# Reading an antibody interface on a staphylococcal protein

The surface this antibody Fv covers consists of several strands, adjoining loops and a helix residue on a DUF2187 domain-containing protein from Staphylococcus. Nothing here is measured in the laboratory: structures and binding effects alike are computed.

Target sequence: MKIRDLNIDDYVIVYDIGKGENSEGMTVVGRVIDLIFNDENTNFAEINSMGNLYTITDNNYFDLWSNYIESKT

Starting design: VH: EVQLVQSGAEVKKPGASVKVSCKASGYTFTDYDIHWVRQAPGQGLEWIGGINTFPGFTFYRRKFQGRVTMTADTSTSTVYMELSSLRSEDTAVYYCARLNTTSVGRFDYWGQGTLVTVSS VL: DVQVTQSPSSLSASVGDRVTITCRSSQSTLHTNGKYGLSWYLHKPGKAPQLLIYEASTRFSGVPDRFSGSGSGTDFTLTISSLQPEDFATYYCQQNGNFLYTFGQGTKVEIK

The two are predicted to dock like this:
Amino acid sequence: MKIRDLNIDDYVIVYDIGKGENSEGMTVVGRVIDLIFNDENTNFAEINSMGNLYTITDNNYFDLWSNYIESKT
Amino acid sequence: EVQLVQSGAEVKKPGASVKVSCKASGYTFTDYDIHWVRQAPGQGLEWIGGINTFPGFTFYRRKFQGRVTMTADTSTSTVYMELSSLRSEDTAVYYCARLNTTSVGRFDYWGQGTLVTVSS
Amino acid sequence: DVQVTQSPSSLSASVGDRVTITCRSSQSTLHTNGKYGLSWYLHKPGKAPQLLIYEASTRFSGVPDRFSGSGSGTDFTLTISSLQPEDFATYYCQQNGNFLYTFGQGTKVEIK
Repeated sequence: MKIRDLNIDDYVIVYDIGKGENSEGMTVVGRVIDLIFNDENTNFAEINSMGNLYTITDNNYFDLWSNYIESKT
Repeated sequence: EVQLVQSGAEVKKPGASVKVSCKASGYTFTDYDIHWVRQAPGQGLEWIGGINTFPGFTFYRRKFQGRVTMTADTSTSTVYMELSSLRSEDTAVYYCARLNTTSVGRFDYWGQGTLVTVSS
Repeated sequence: DVQVTQSPSSLSASVGDRVTITCRSSQSTLHTNGKYGLSWYLHKPGKAPQLLIYEASTRFSGVPDRFSGSGSGTDFTLTISSLQPEDFATYYCQQNGNFLYTFGQGTKVEIK
């Protein structure tokens, strides 16, 4: 799943919010509230996860919430 | 006018479960989340968790994980919170609150509260 | 765990007084949009809490302009410029970040 595949108001599950050398990160579910597509730079999505805002890129591990739910049926 | 109307007071014994309802009106139900906050006697406010009213994603504070379940019924614009394995320290007023997420989240409208009393 | 500490825990004041309540969060309240996850609520016994201030300094709709919020990062202040009879209540700050919502312990404002 890539940032350019997202639309505003999509729900995403993101597995690696805040992941770094000293953190395994956190899984959140959020709504896409902004998208920034760049020709020469990284694409970004801003997600709102129950009132907390996070930025994600193609370096994050994420999928559409609908795909996650289908995989559990 | 935005309103959140909660179900009436409950008296329960330890080990029982309680299910509190929160009926929303005056706005598009699926545009906002509903969270639950409680206040035990003589204590401050304590956040329990919340639910997206659509698509139904839930998140609970760790201390309540395994004992709380939140559900939403979009056909009646109603959210339910069920708390199981009740203890005396669960005696509190339970509030539902609408989470506004147009920017950073904040609880803009609250229900009237539901007193849950747990006693032997 | 996030700790949110208000000061003072209680105070006595007269109508017309300027009241200041502080709130400190153990973690940053800053979000990716440059806004602070810090809100203030008023709570009276037997009534629902009422939102006063959100994003540190934005007054909620219908809140009188005698209520103002300020601060940044982890340190925040609620100011009531001229206390009115209806303002005797308990005030809570609330921090949000990292999927958690945490209230301060409250500040009770009582009539002198």

H: and L: mark the binder's heavy and light chains, and target residues have no prefix. Numbering is sequential along each chain.

## F to R at position H:57, F to Y at position L:99

H:F57 in CDR-H2 rests on V29, M50 and W65. L:F99 in CDR-L3 touches S49 and M50, and its backbone hydrogen-bonds to Y54. How do more polar replacements fare?

Result: The modelled interaction gets much weaker, with no reliable placement of the binder. Burying arginine's charge may be costly, but neither mutation is tested alone.

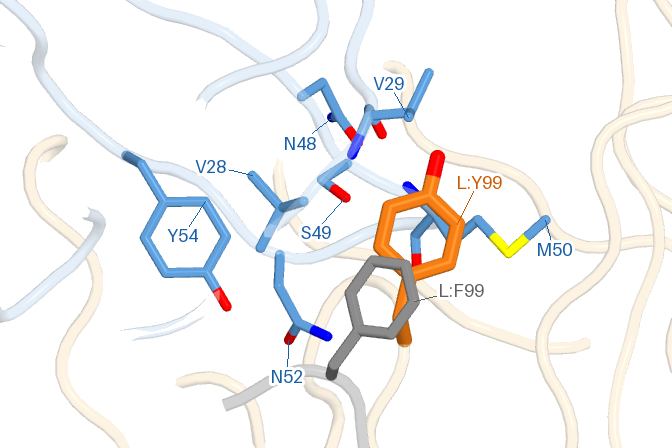
F to Y at L:99, overlaid on the earlier pose, with the old side chain gray, the new orange and target residues including S49, M50 and Y54 blue. Only one of the repeated predictions is pictured each time, with dashes for its possible hydrogen bonds; some don't hold up in repeat predictions, and the text doesn't count them.

## Y to I at position L:101

L:Y101 in CDR-L3 hydrogen-bonds to the M50 backbone. Can isoleucine stand in?

Result: The mutation is computed to be unfavorable. Isoleucine only grazes M50, and losing the bonding hydroxyl is the likely cost.

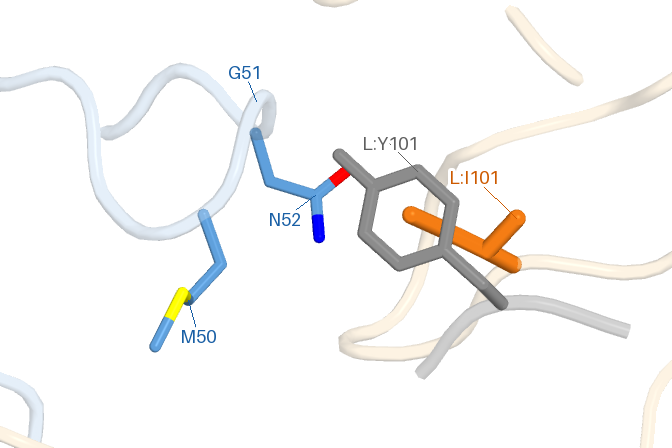
Y to I at L:101, beside M50, G51 and N52.

## F to W at position H:57

What happens when a larger ring takes H:F57's place against V29, M50 and W65?

Result: The modelled interaction gets stronger, and this variant becomes the working design. Tryptophan keeps those contacts and reaches V28, probably covering the hydrophobic patch more fully.

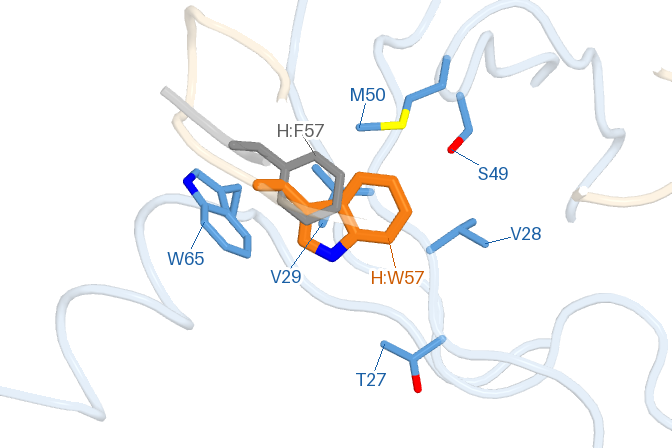
F to W at H:57, with V28, V29, M50 and W65.

## P to Y at position H:55

H:P55 in CDR-H2 lies against Y11 and W65. Does another aromatic ring suit them?

Result: Predicted binding is much weaker. Tyrosine touches both, but H:H35 and H:F59 lose M50 and H:W57 loses V28, suggesting that its bulk displaces neighboring packing.

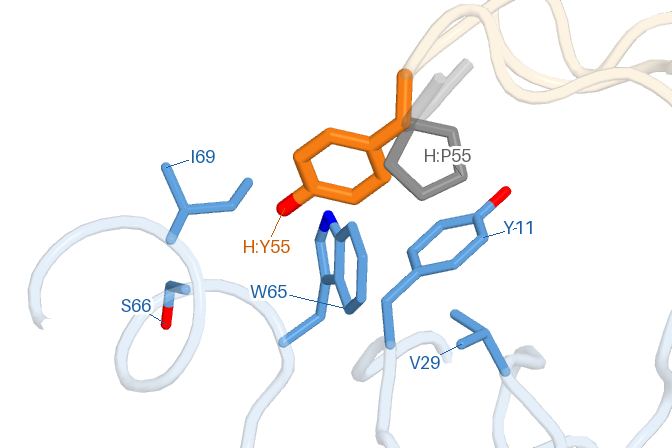
P to Y at H:55, near Y11 and W65.

## D to S at position H:33, N to D at position L:96

H:D33 in CDR-H1 hardly reaches M50, while L:N96 in CDR-L3 hydrogen-bonds to N52 and the G51 backbone. What follows from relocating a negative charge?

Result: The pair is computed to be highly unfavorable and yields no dependable complex. Aspartate lacks asparagine's hydrogen-bond donor, which may contribute.

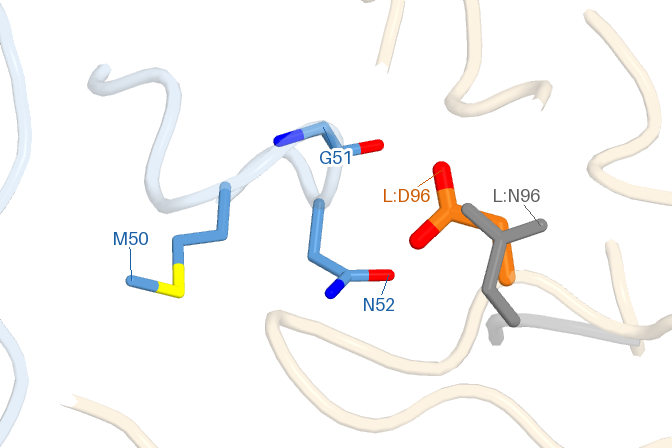
N to D at L:96, overlaid on the earlier pose beside G51 and N52.

## T to H at position H:101

H:T101 in CDR-H3 touches M50 and G51, and its backbone hydrogen-bonds to N48. What does histidine do here?

Result: The modelled interaction is essentially unchanged, and threonine stays. The packing goes but the backbone bond survives, and presumably matters more.

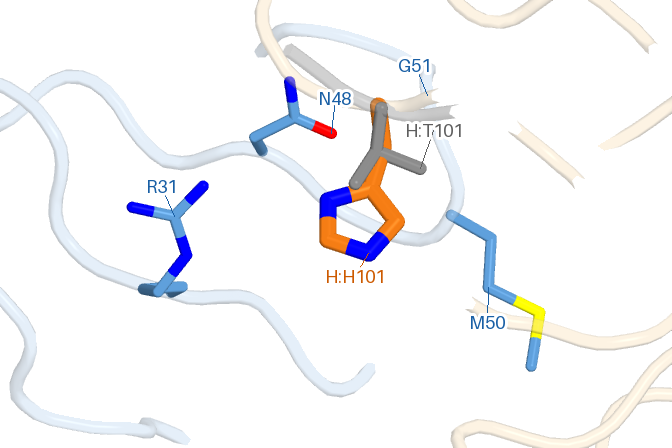
T to H at H:101, with N48, M50 and G51.

## F to N at position L:99

In the working design, L:F99 contacts I17, M26, V28 and Y54, with a backbone bond to Y54. How does a small amide compare?

Result: The swap is computed to be favorable and joins the working design. Asparagine's side chain hydrogen-bonds to S49 and Y54, its backbone to N52 and Y54, and L:N98 now touches M26. Satisfying these polar groups apparently outweighs the ring's packing.

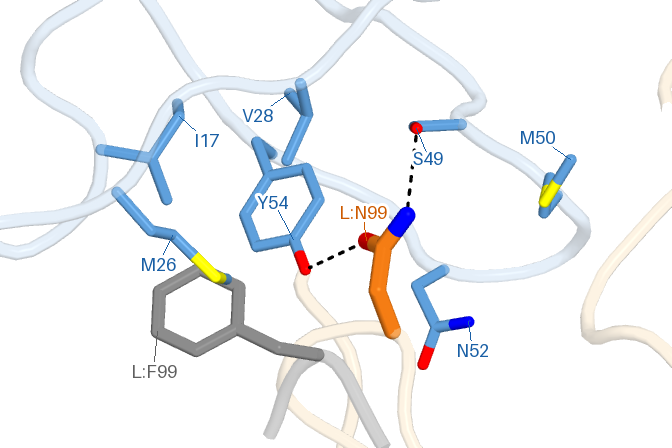
F to N at L:99, among M26, S49, N52 and Y54.

## L to H at position H:99, G to S at position H:105

In CDR-H3, H:L99 leans on M50 and H:G105 bonds backbone to backbone with G51. Do polar side chains fit here?

Result: The modelled interaction weakens. Histidine contacts G51 instead of M50, and serine loses the backbone bond. Either loss could be responsible.

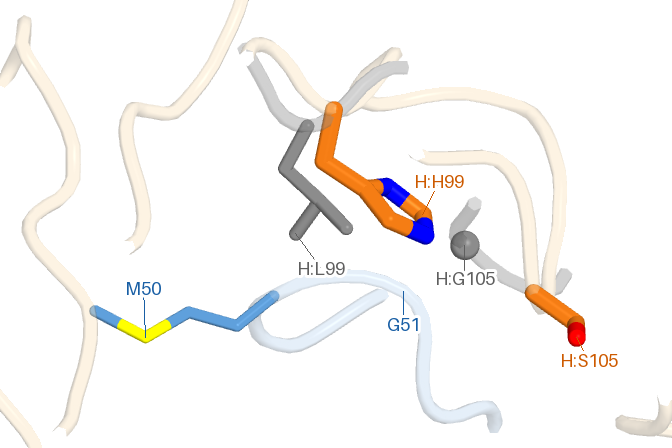
L to H at H:99 and G to S at H:105, beside M50 and G51.

## T to I at position L:32, N to D at position L:96

L:T32 in CDR-L1 hydrogen-bonds to E46 and touches Y54, while L:N96 bonds to G51 and N52. What if both change?

Result: Predicted binding falls sharply, leaving the binder's placement uncertain. Both mutations remove hydrogen-bond donors. Aspartate at L:96 is again a suspect, though never isolated.

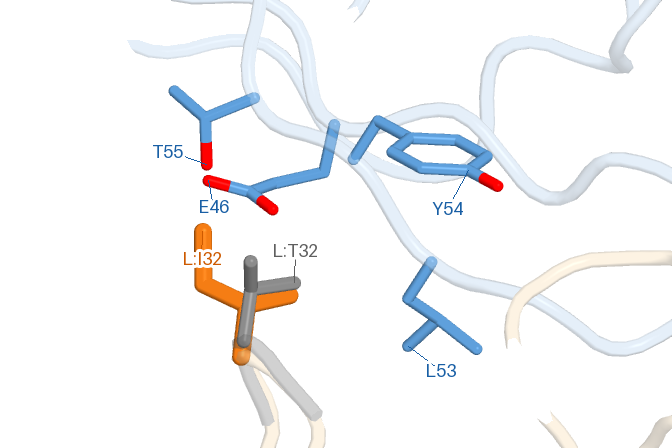
T to I at L:32, overlaid on the earlier pose near E46 and Y54.

## L to Y at position H:99, G to Y at position H:105

How do two tyrosines fare where H:L99 meets M50 and H:G105 bonds to G51?

Result: They are computed to be very unfavorable. No trustworthy arrangement emerges, perhaps because the rings crowd this target loop.

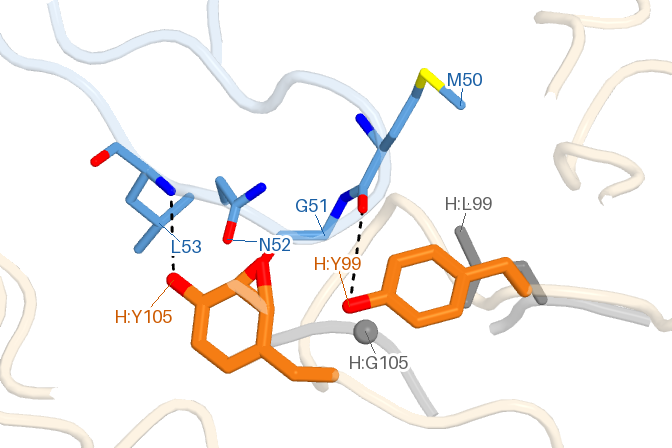
L to Y at H:99 and G to Y at H:105, with M50, G51 and N52.

## G to P at position H:105

Flexible H:G105 pairs with the G51 backbone. What does rigid proline do?

Result: The modelled interaction gets far weaker, with no clear binding geometry. Proline lacks a backbone NH and restricts loop shape, either of which could prevent that pairing.

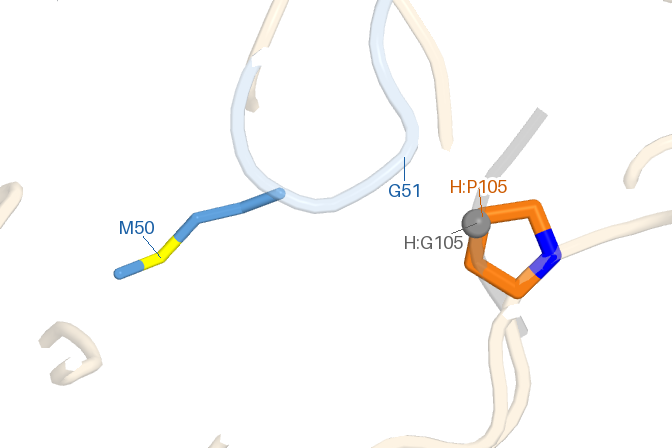
G to P at H:105, near M50 and G51.

## W to V at position H:57, N to K at position L:98

H:W57 covers V28, V29, M50 and W65, and L:N98 in CDR-L3 touches M26. How do valine and lysine compare?

Result: Together they weaken the modelled interaction. Lysine retains M26, but valine misses V28 and M50, making lost hydrophobic coverage the likelier cause.

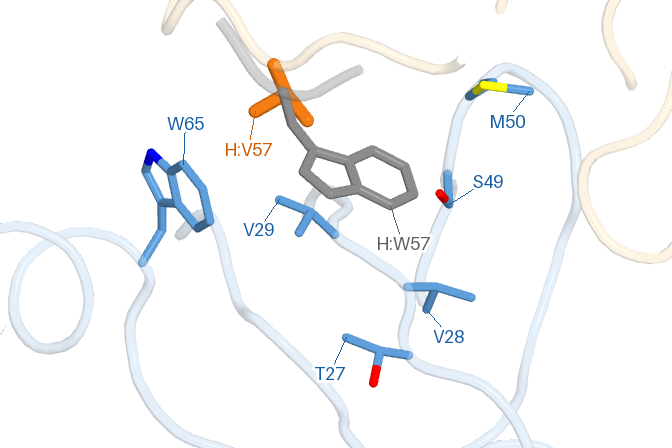
W to V at H:57, with V28, V29, M50 and W65.

## T to I at position H:101

H:T101 contacts M50 and G51 and bonds to N48. Does a nonpolar replacement matter?

Result: Predicted binding holds about level, so threonine remains. Isoleucine keeps M50 and the backbone bond to N48, again suggesting that the side chain is secondary.

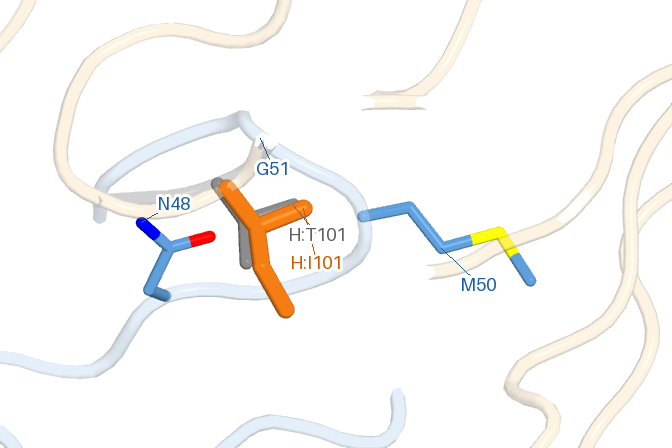
T to I at H:101, beside N48, M50 and G51.

## N to E at position L:99

L:N99 hydrogen-bonds to S49, N52 and Y54. Can longer, charged glutamate serve?

Result: The change is computed to be unfavorable. Bonds to S49 and Y54 persist, but the one to N52 goes, and H:W57 loses V28 and M50. Glutamate's length or charge may disturb the adjacent hydrophobic patch.

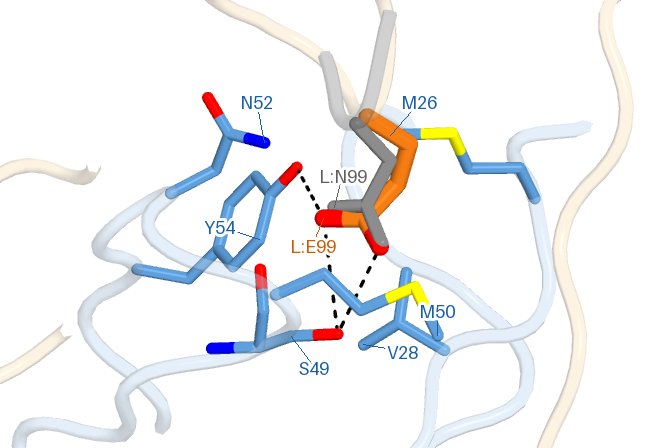
N to E at L:99, among V28, S49, N52 and Y54.

## N to R at position H:52, W to Y at position H:57

H:N52 in CDR-H2 touches M50, which H:W57 covers along with V28, V29 and W65. What do arginine and tyrosine bring?

Result: The modelled interaction becomes much weaker. Arginine hydrogen-bonds to Y11, and tyrosine to S49 and the V29 backbone. However, arginine sits near positively charged R31 and tyrosine misses V28, so repulsion and lost packing may outweigh the new bonds.

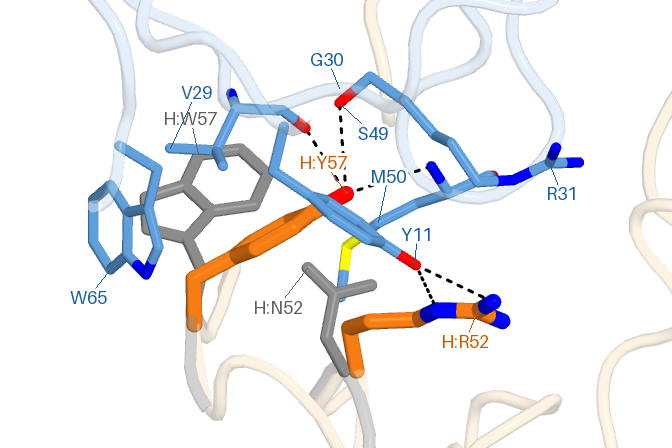
N to R at H:52 and W to Y at H:57, with Y11, V29, R31 and S49.

## N to G at position L:96

L:N96 bonds to G51 and N52. What happens without its side chain?

Result: Binding is predicted to weaken. Glycine merely brushes N52, and L:H31 loses its bond to the L53 backbone. The amide seems to anchor this stretch.

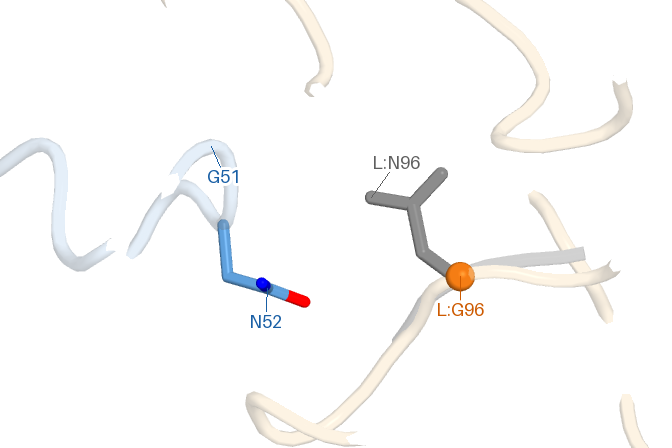
N to G at L:96, beside G51 and N52.

## G to L at position L:97

L:G97 in CDR-L3 hydrogen-bonds to N52 through its backbone. Is there room for leucine?

Result: The computed effect is roughly neutral, and the working design keeps glycine. The bond persists, probably because it needs no particular side chain.

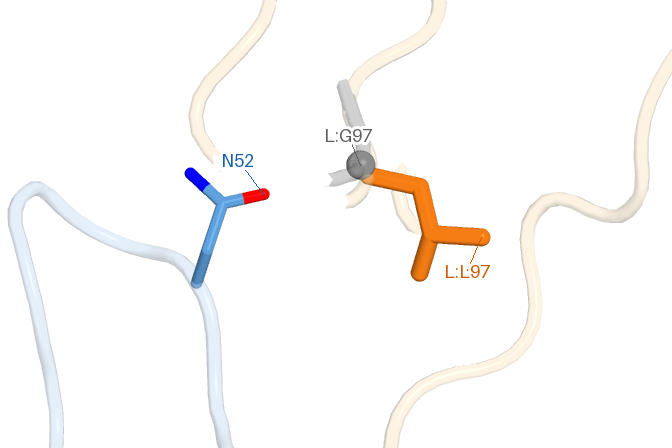
G to L at L:97, next to N52.

## F to E at position H:54, P to I at position H:55

In CDR-H2, H:F54 touches Y11, and H:P55 touches Y11 and W65. How does an acid paired with a branched hydrophobic residue fare?

Result: The modelled interaction strengthens, and both mutations are kept. The packing partners remain, while H:E54 and H:N52 gain hydrogen bonds to Y11. Those bonds plausibly help, though the two mutations' contributions cannot be separated.

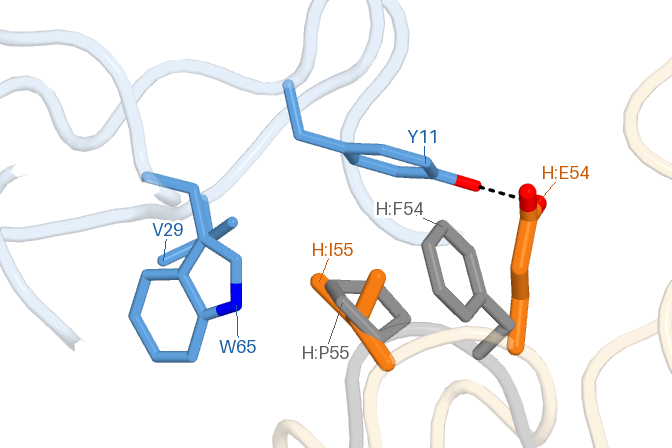
F to E at H:54 and P to I at H:55, with Y11, V29 and W65.

## What this target wants from a binder

The best design carries H:E54, H:I55, H:W57 and L:N99. Its interface is confidently modelled, and its predicted interaction is far stronger than the starting design's.

Final design: VH: EVQLVQSGAEVKKPGASVKVSCKASGYTFTDYDIHWVRQAPGQGLEWIGGINTEIGWTFYRRKFQGRVTMTADTSTSTVYMELSSLRSEDTAVYYCARLNTTSVGRFDYWGQGTLVTVSS VL: DVQVTQSPSSLSASVGDRVTITCRSSQSTLHTNGKYGLSWYLHKPGKAPQLLIYEASTRFSGVPDRFSGSGSGTDFTLTISSLQPEDFATYYCQQNGNNLYTFGQGTKVEIK

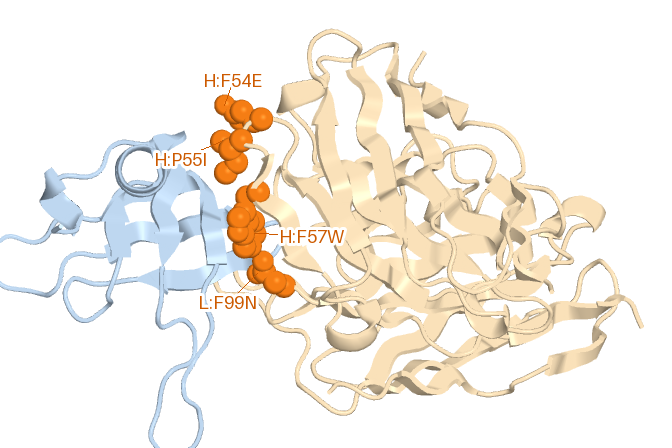
The final complex, with the target pale blue, the binder pale orange and side chains that differ from the start as orange spheres.

The predictions favor broad hydrophobic coverage of V28, V29, M50 and W65 by tryptophan at H:57, with H:H35, H:F59 and H:L99 also surrounding M50. Beside Y11, they favor glutamate at H:54 together with isoleucine at H:55.

From E46 to Y54, they favor hydrogen bonding: compact amides at L:96 and L:99, tyrosine at L:101 and glycine at H:105, with L:T32 retained beside E46. H:101 and L:97 bond through their backbones and tolerate the replacements tried.

The predictions argue against tyrosine at H:55, proline at H:105 and glutamate at L:99. Less certainly, since the evidence comes from paired mutations, they disfavor positive charge near R31, aspartate at L:96 and small or charged residues at H:57.